# Shaping a minibinder's interface with ISG15

The target was the ubiquitin-like protein ISG15: MDWELTVKMLDGQQFLVLVNNSMTLPELKRQIAKKTKVPAFQQCLAIQSTNRELQDRLSLTQQGFGPGSVVLLLVKDCKDPFSILVTNDKGRSRCYEVRLTHTVAALKKQVCQQEGVREDVFYLSFEGRAMEDQHMLGDYDLKPQCTVFMNLRLRGG

The starting minibinder was: SNLSLEELEDQAIDAMFVEMPDDSPESINLFRQRVYIIALENGVSLEEAERVFRLRLRAYRAFRRSRNRRRFRRFYRRFRRNQ

Backbone model:
Amino acid sequence: MDWELTVKMLDGQQFLVLVNNSMTLPELKRQIAKKTKVPAFQQCLAIQSTNRELQDRLSLTQQGFGPGSVVLLLVKDCKDPFSILVTNDKGRSRCYEVRLTHTVAALKKQVCQQEGVREDVFYLSFEGRAMEDQHMLGDYDLKPQCTVFMNLRLRGG
Amino acid sequence: SNLSLEELEDQAIDAMFVEMPDDSPESINLFRQRVYIIALENGVSLEEAERVFRLRLRAYRAFRRSRNRRRFRRFYRRFRRNQ
């Protein structure tokens, strides 16, 4: 059963999102991103009536949502730098300072400088997913001290 | 912890210096969002977050003649207690 969720912002704007009982929070954040251009990783959603932040792993129904519910959308800046590890094709890891709002392309440029390789000969991966140049690091949910892998394209990477 | 509201107020002061280079509507909105996010992170109600934001906005206008964060913190805490 589809129903409309009210999303409010602090500047007075509000809008409706069509949702259903099985929808998860990541799915809702993707729809909000389409309407607001705020990437999902920058979204903080809270239940206004209980002042409680929504949890990603729970469905809307599991968190007590139904018709007439209201969420507050807050935007995180996500600009705090943190360190990650990038493991090269030889198994050596190096530390890189990044921000979630950096693009994958920007990280690849840092790797090129440290490894002495061209940008077009490798791709980066995280938890088995190839990382796309135009995406932000936050789209892959990178955490401090996580490991990203450098894979050479010419070797079947 | 047992210092959640005081921690919110201290972090809000720091956020104000980062988020409000001026008092444009956009800067004020970013500051307000930051205060709300800090409140959620520290278990402080959104009603208290709104109150802290409003007090800080009023104090910001009084503070404009001084750029001293330490003096501003003393002014803000004294102002709050006199509410």

All structures and effects described here are unverified computational predictions, not measurements.

## Helix 2 and its neighbours, facing the target's Leu10 and Asn51

In trial 1, with p.Arg32Phe/p.Gln33Ile in place, the binder was predicted to bind far worse. Both original helix 2 residues had rested against target Leu10, with Arg32 hydrogen-bonding to its backbone and Gln33 to that of target Val75. Hydrophobic side chains cannot make those bonds, which may explain why no reliable binding arrangement emerged. The starting design remained the parent sequence, the best so far and the basis for the next trial.

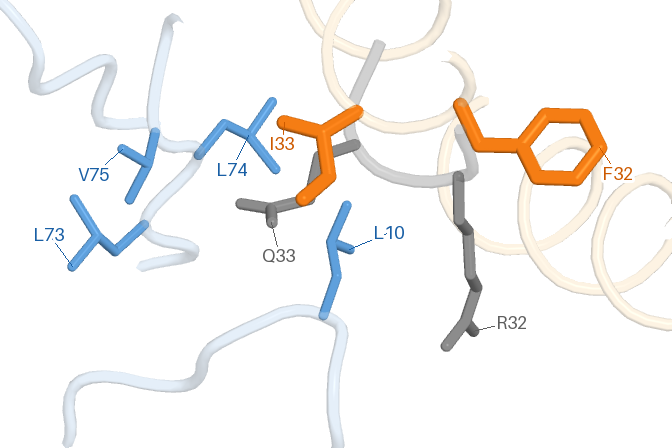
The p.Arg32Phe/p.Gln33Ile substitutions near target Leu10, Leu73, Leu74 and Val75, with old side chains gray, new ones orange and target residues blue. Throughout, dashed lines are the polar contacts of just the one model drawn; a bond that most other predictions lack is treated as absent in the text.

Trial 2, p.Arg32Val/p.Leu40Phe, greatly weakened predicted binding. Binder Leu40, further along helix 2, had nestled against the target's small Ala46. A phenyl ring might have crowded that spot, but Arg32 was lost too, and the uncertain complex could not separate the effects.

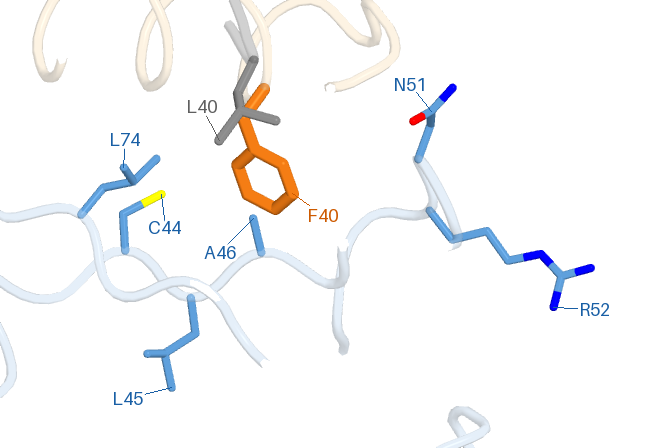
The p.Leu40Phe substitution beside target Ala46, Asn51 and Leu74.

In trial 3's p.Leu40Asp/p.Leu46Val variant, modelled recognition of ISG15 was much poorer. Aspartate put a charge where leucine had met target Ala46, while valine shortened the helix 3 side chain that had leaned on target Asn51. Either could have undermined packing, and the binder had no dependable placement.

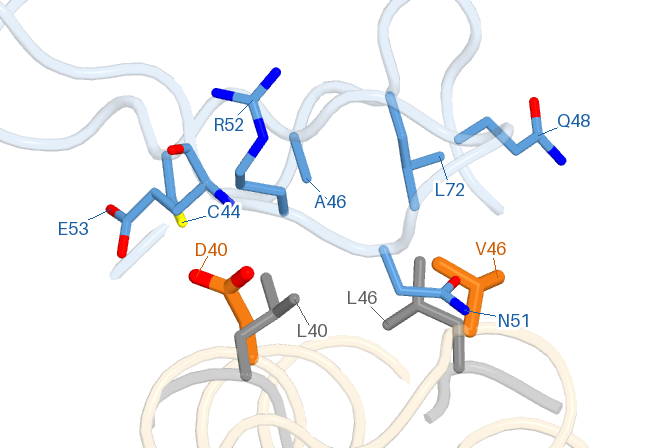
The p.Leu40Asp/p.Leu46Val variant laid onto the parent's pose, near target Ala46, Asn51 and Glu53.

The p.Arg32Val variant of trial 4 lost much of its predicted affinity. This substitution alone left the docking uncertain. Short, branched valine can neither match arginine's reach along target Leu10 nor offer its backbone a side-chain hydrogen bond, and it is also less comfortable in a helix.

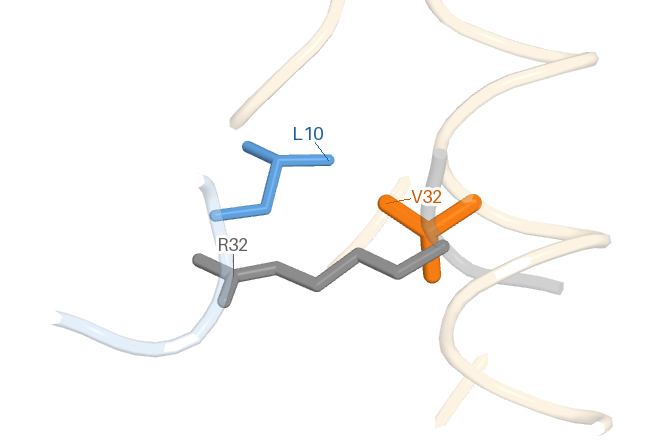
The p.Arg32Val substitution next to target Leu10.

With p.Arg32Val/p.Ser45Thr in trial 5, the binder was expected to bind far worse. Ser45, in a binder loop, had only grazed target Asn51. Adding a methyl group there evidently could not make up for losing the arginine's hold on target Leu10.

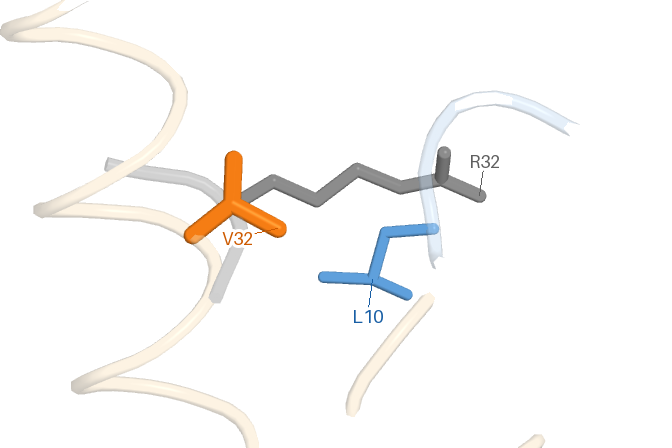
Target Leu10 with the p.Arg32Val half of the pair.

Trial 6, p.Arg32Trp/p.Tyr36Val, sharply weakened computed binding. Binder Tyr36, a helical turn beyond Arg32, had covered a hydrophobic patch formed by target Leu10, Leu72 and Leu74. Valine was probably too small to span it, though the arginine's removal could also explain the lack of a convincing complex.

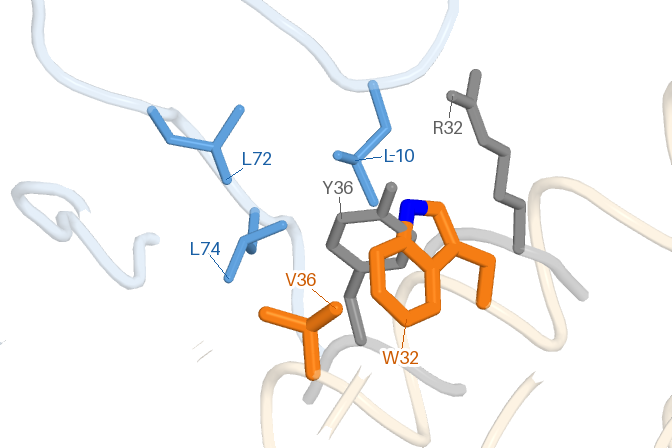
The p.Arg32Trp/p.Tyr36Val pair by target Leu10, Leu72 and Leu74.

In trial 7's p.Ser45Thr variant, predicted recognition was essentially intact. Threonine brushed target Asn51 as lightly as serine had, suggesting that this peripheral loop position accepted either small hydroxyl side chain. The substitution was not carried forward.

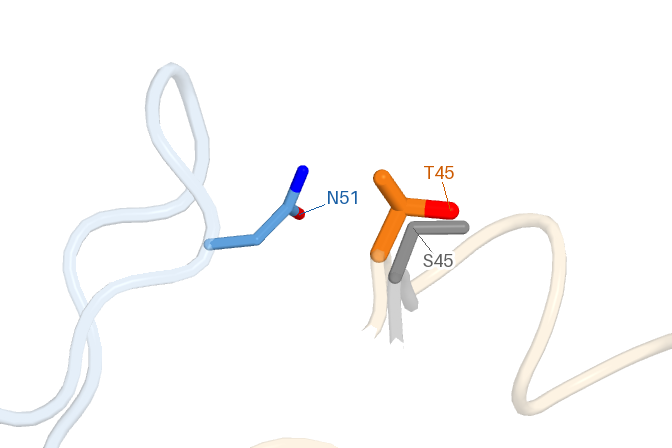
The p.Ser45Thr substitution beside target Asn51.

The p.Gln33Phe/p.Arg34Lys variant of trial 8 suffered a large loss of predicted affinity. Phenylalanine removed the amide that had bonded to the backbone of target Val75. Lysine kept the positive charge with which binder Arg34 had formed a salt bridge to target Asp77, so it looked the milder change, but no trustworthy complex was available to confirm that.

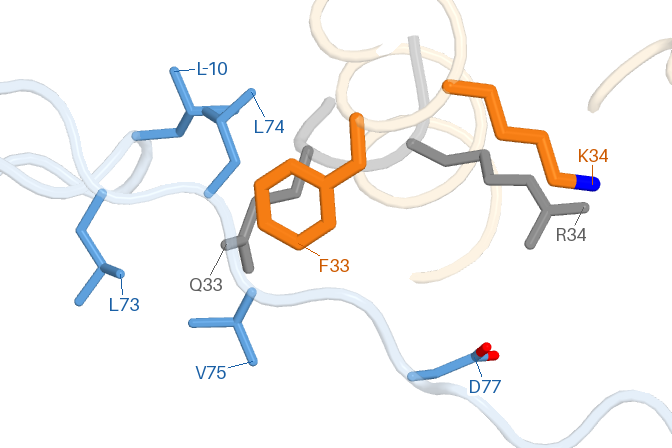
The p.Gln33Phe/p.Arg34Lys pair near target Leu10, Val75 and Asp77.

Carrying p.Arg32Val/p.Leu46Ser in trial 9, the binder was modelled as binding far worse. Serine offered much less surface to target Asn51 than leucine had. Since p.Arg32Val had already unsettled the complex by itself, however, this revealed little about binder position 46.

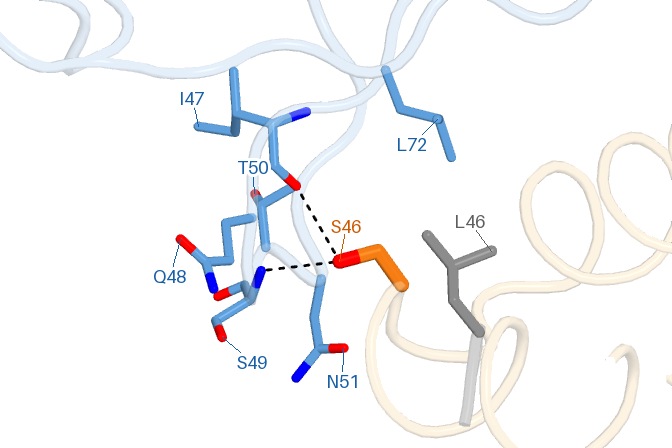
The p.Leu46Ser substitution near target Gln48, Asn51 and Leu72.

## Helix 2 opposite the target's Leu74 and Lys76

Trial 10, p.Ile37Thr, weakened predicted binding. Binder Ile37 had lain against both Leu74 and Lys76 of the target, whereas threonine retained only the Lys76 contact. The smaller, more polar side chain apparently gave up useful hydrophobic packing on the target's strand.

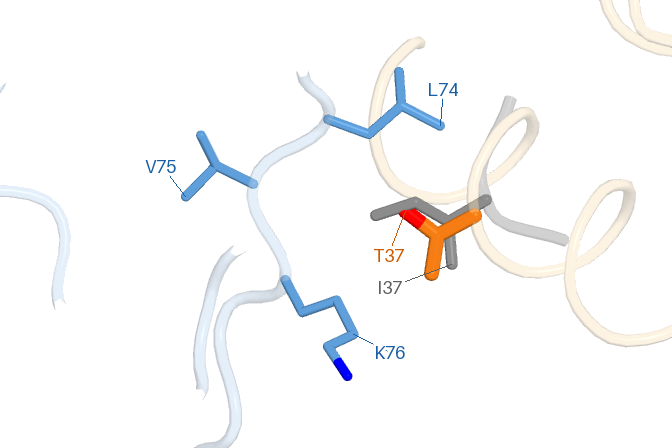
The p.Ile37Thr substitution facing target Leu74, Val75 and Lys76.

In trial 11's p.Ile37Lys variant, computed recognition was far poorer. The binder could no longer be placed with confidence. Lysine may have both fitted poorly against target Leu74 and repelled target Lys76, so both replacements pointed to a need for nonpolar bulk here.

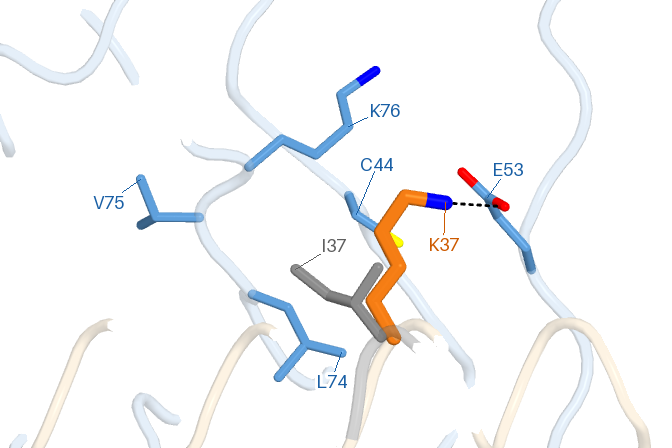
The p.Ile37Lys substitution near target Cys44, Leu74 and Lys76.

The p.Glu41Arg variant of trial 12 gained predicted affinity. Binder Glu41 had made no lasting contact, but arginine formed a salt bridge with target Glu53. Reversing the charge also brought it near the target's positive Lys76, a cost that the new pairing seemed to outweigh. This variant became the parent sequence.

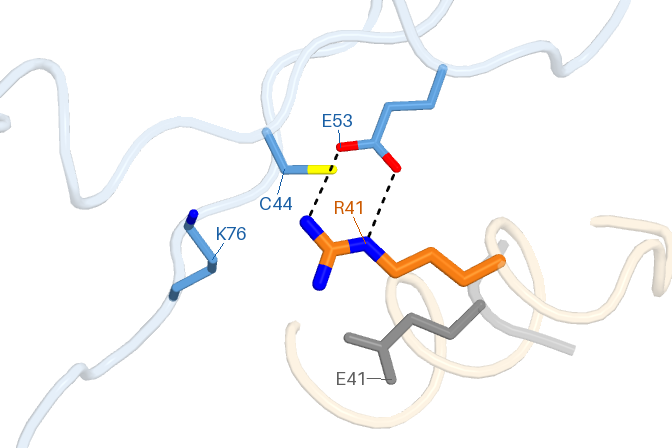
The p.Glu41Arg substitution among target Cys44, Glu53 and Lys76.

## Around the target's Asp77 loop and leucine patch

With p.Glu19His added in trial 13, the binder was predicted to bind about as well as the new parent sequence. Neither side chain at this helix 1 position engaged the target consistently. Elsewhere, binder Leu30 came to rest against target Asp77 without evident benefit, and the histidine was not kept.

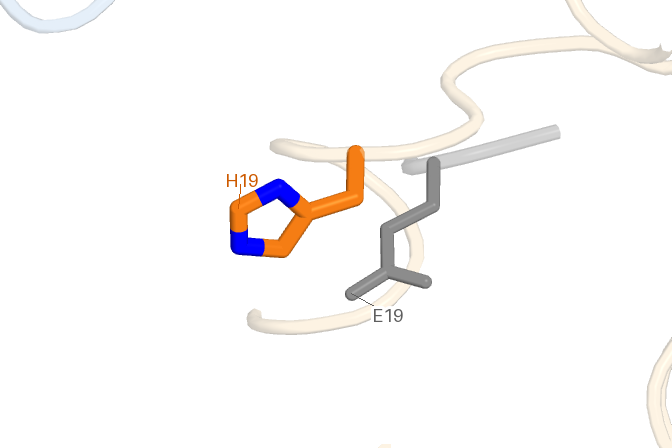
The p.Glu19His substitution, with no target residue close enough to draw.

Trial 14, p.Arg32Trp/p.Leu40Asp, severely weakened modelled binding. In the parent sequence, Leu40 now touched target Ala46, Asn51, Arg52 and Glu53. Aspartate would have traded that packing for a negative charge near Glu53, while tryptophan probably could not reproduce the arginine's bond to target Leu10. With no settled complex, the blame could not be divided.

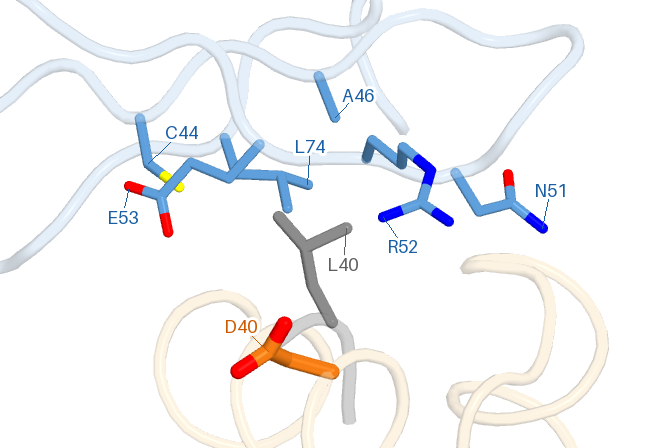
The p.Leu40Asp substitution laid onto the parent's pose, near target Ala46, Asn51, Arg52 and Glu53.

In trial 15's p.Arg32Ala/p.Tyr36Thr variant, expected recognition was much poorer. Both long side chains had contacted target Leu10, and the tyrosine had also reached target Leu74. Their small replacements presumably left these leucines uncovered, and no clear binding mode remained.

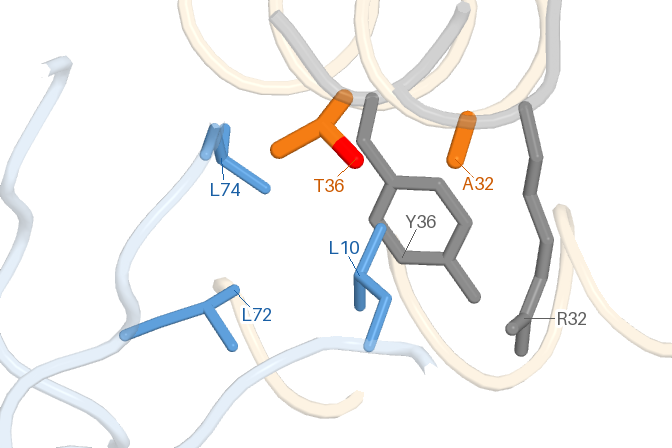
The p.Arg32Ala/p.Tyr36Thr pair opposite target Leu10, Leu72 and Leu74.

The p.Leu30Ser/p.Arg65Gly variant of trial 16 gained computed affinity. On helix 2, Leu30 had lacked a persistent partner, and serine only skimmed target Asp77. Binder position 65, in a loop, had no stable target contact before or after. These contacts did not explain the gain, but both substitutions joined Arg41 in the parent sequence.

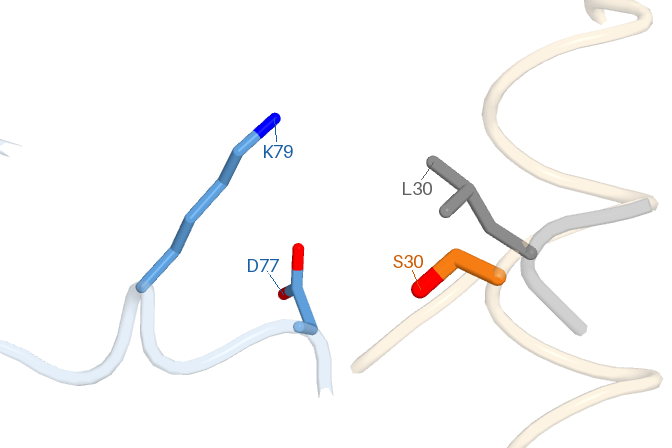
The p.Leu30Ser substitution near target Asp77 and Lys79.

With p.Glu19His placed in this new background in trial 17, the binder was predicted to bind about the same. This time binder Glu19 had sat near the similarly negative target Asp77, and histidine replaced that pairing with a hydrogen bond and packing. The contacts looked more favorable yet brought no clear gain, so Glu19 stayed.

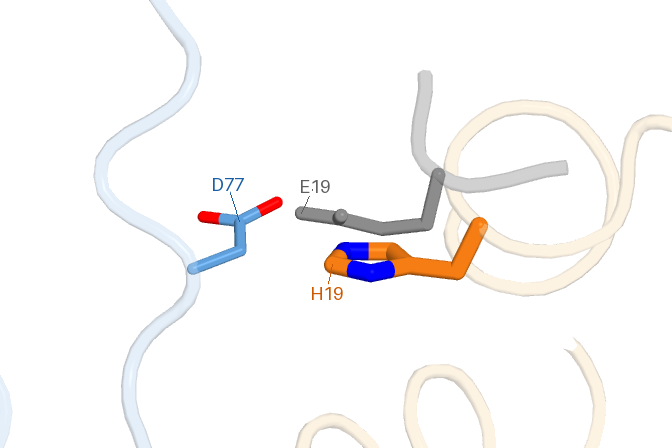
The p.Glu19His substitution beside target Asp77.

## Along the target's backbone at Val75

Trial 18, p.Gln33Asp/p.Tyr36Phe, weakened predicted binding. Aspartate preserved the hydrogen bond to the backbone of target Val75 but lost glutamine's packing against target Leu10 and Val75. Phenylalanine kept the ring's contacts with target Leu10 and Leu74. That made binder position 33 the likelier cause, although the missing tyrosine hydroxyl could have mattered. Neither substitution was retained.

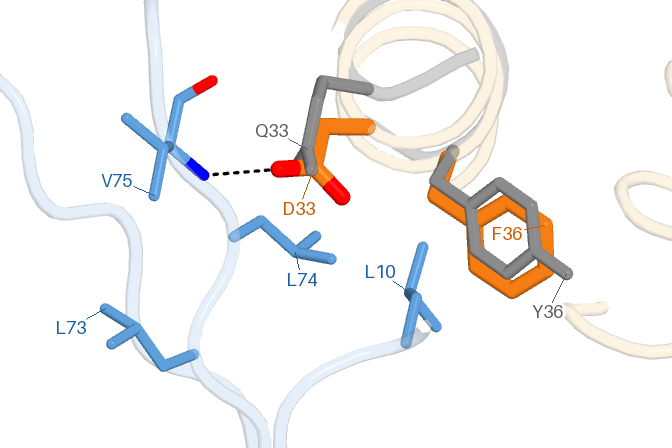
The p.Gln33Asp/p.Tyr36Phe pair near target Leu10, Leu74 and Val75.

In trial 19's p.Gln33Asn/p.Arg34Gln variant, modelled recognition was better. Binder Asn33 let go of target Leu10 but still packed against target Val75 and bonded to its backbone. Binder Arg34 had by then lost steady contact, whereas Gln34 hydrogen-bonded to the target backbone at Val75 and Asp77 and pressed against Lys76 and Asp77. Binder Glu19 also gained packing with target Asp77 and a salt bridge to target Lys79. Neutral amides seemed to suit this stretch of backbone, though neither substitution was tested alone. Both were kept.

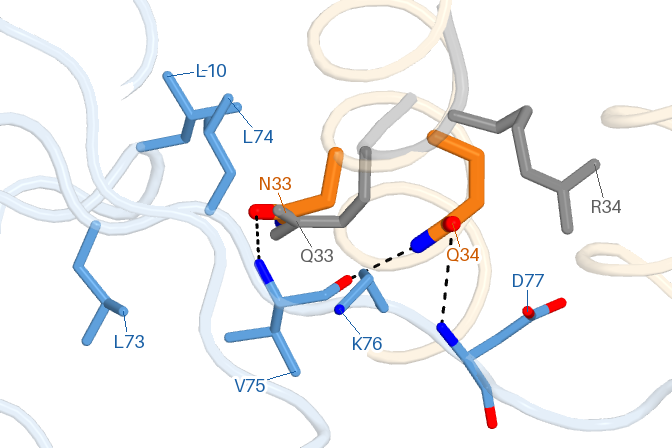
The p.Gln33Asn/p.Arg34Gln pair alongside target Leu10, Val75, Lys76 and Asp77.

## The whole interface

The best design came from trial 19 and carried p.Leu30Ser/p.Gln33Asn/p.Arg34Gln/p.Glu41Arg/p.Arg65Gly. It was predicted to bind far better than the starting minibinder, with a confidently modelled interface.

Its sequence was: SNLSLEELEDQAIDAMFVEMPDDSPESINSFRNQVYIIALRNGVSLEEAERVFRLRLRAYRAFRGSRNRRRFRRFYRRFRRNQ

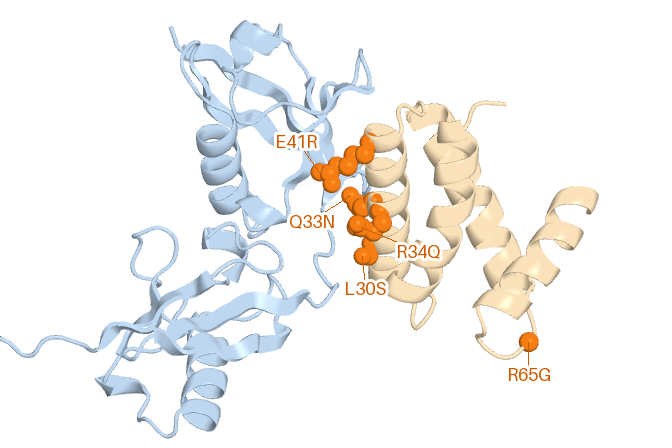
The final complex, with ISG15 pale blue, the binder pale orange and side chains that differ from the start as orange spheres.

The predictions favored a binder whose helix 2 combined hydrophobic packing with hydrogen bonds to the ISG15 backbone. For packing, that meant an aromatic ring at binder position 36 over target Leu10, Leu72 and Leu74, isoleucine at 37 against target Cys44, Leu74 and Lys76, and leucine at 40 by target Ala46. Binder Leu46 added a contact with target Asn51 from helix 3. Of these positions, only 37 was tested alone.

On the polar side, they favored arginine at binder position 32 for the backbone of target Leu10, neutral amides at 33 and 34 for the target backbone around Val75 and Asp77, and arginine at 41 opposite target Glu53. They argued against replacing Arg32 or putting a small polar or positive residue at 37. With less certainty, because those substitutions came in pairs, they also disfavored hydrophobic or acidic residues at 33, small ones at 36, and aspartate or phenylalanine at 40.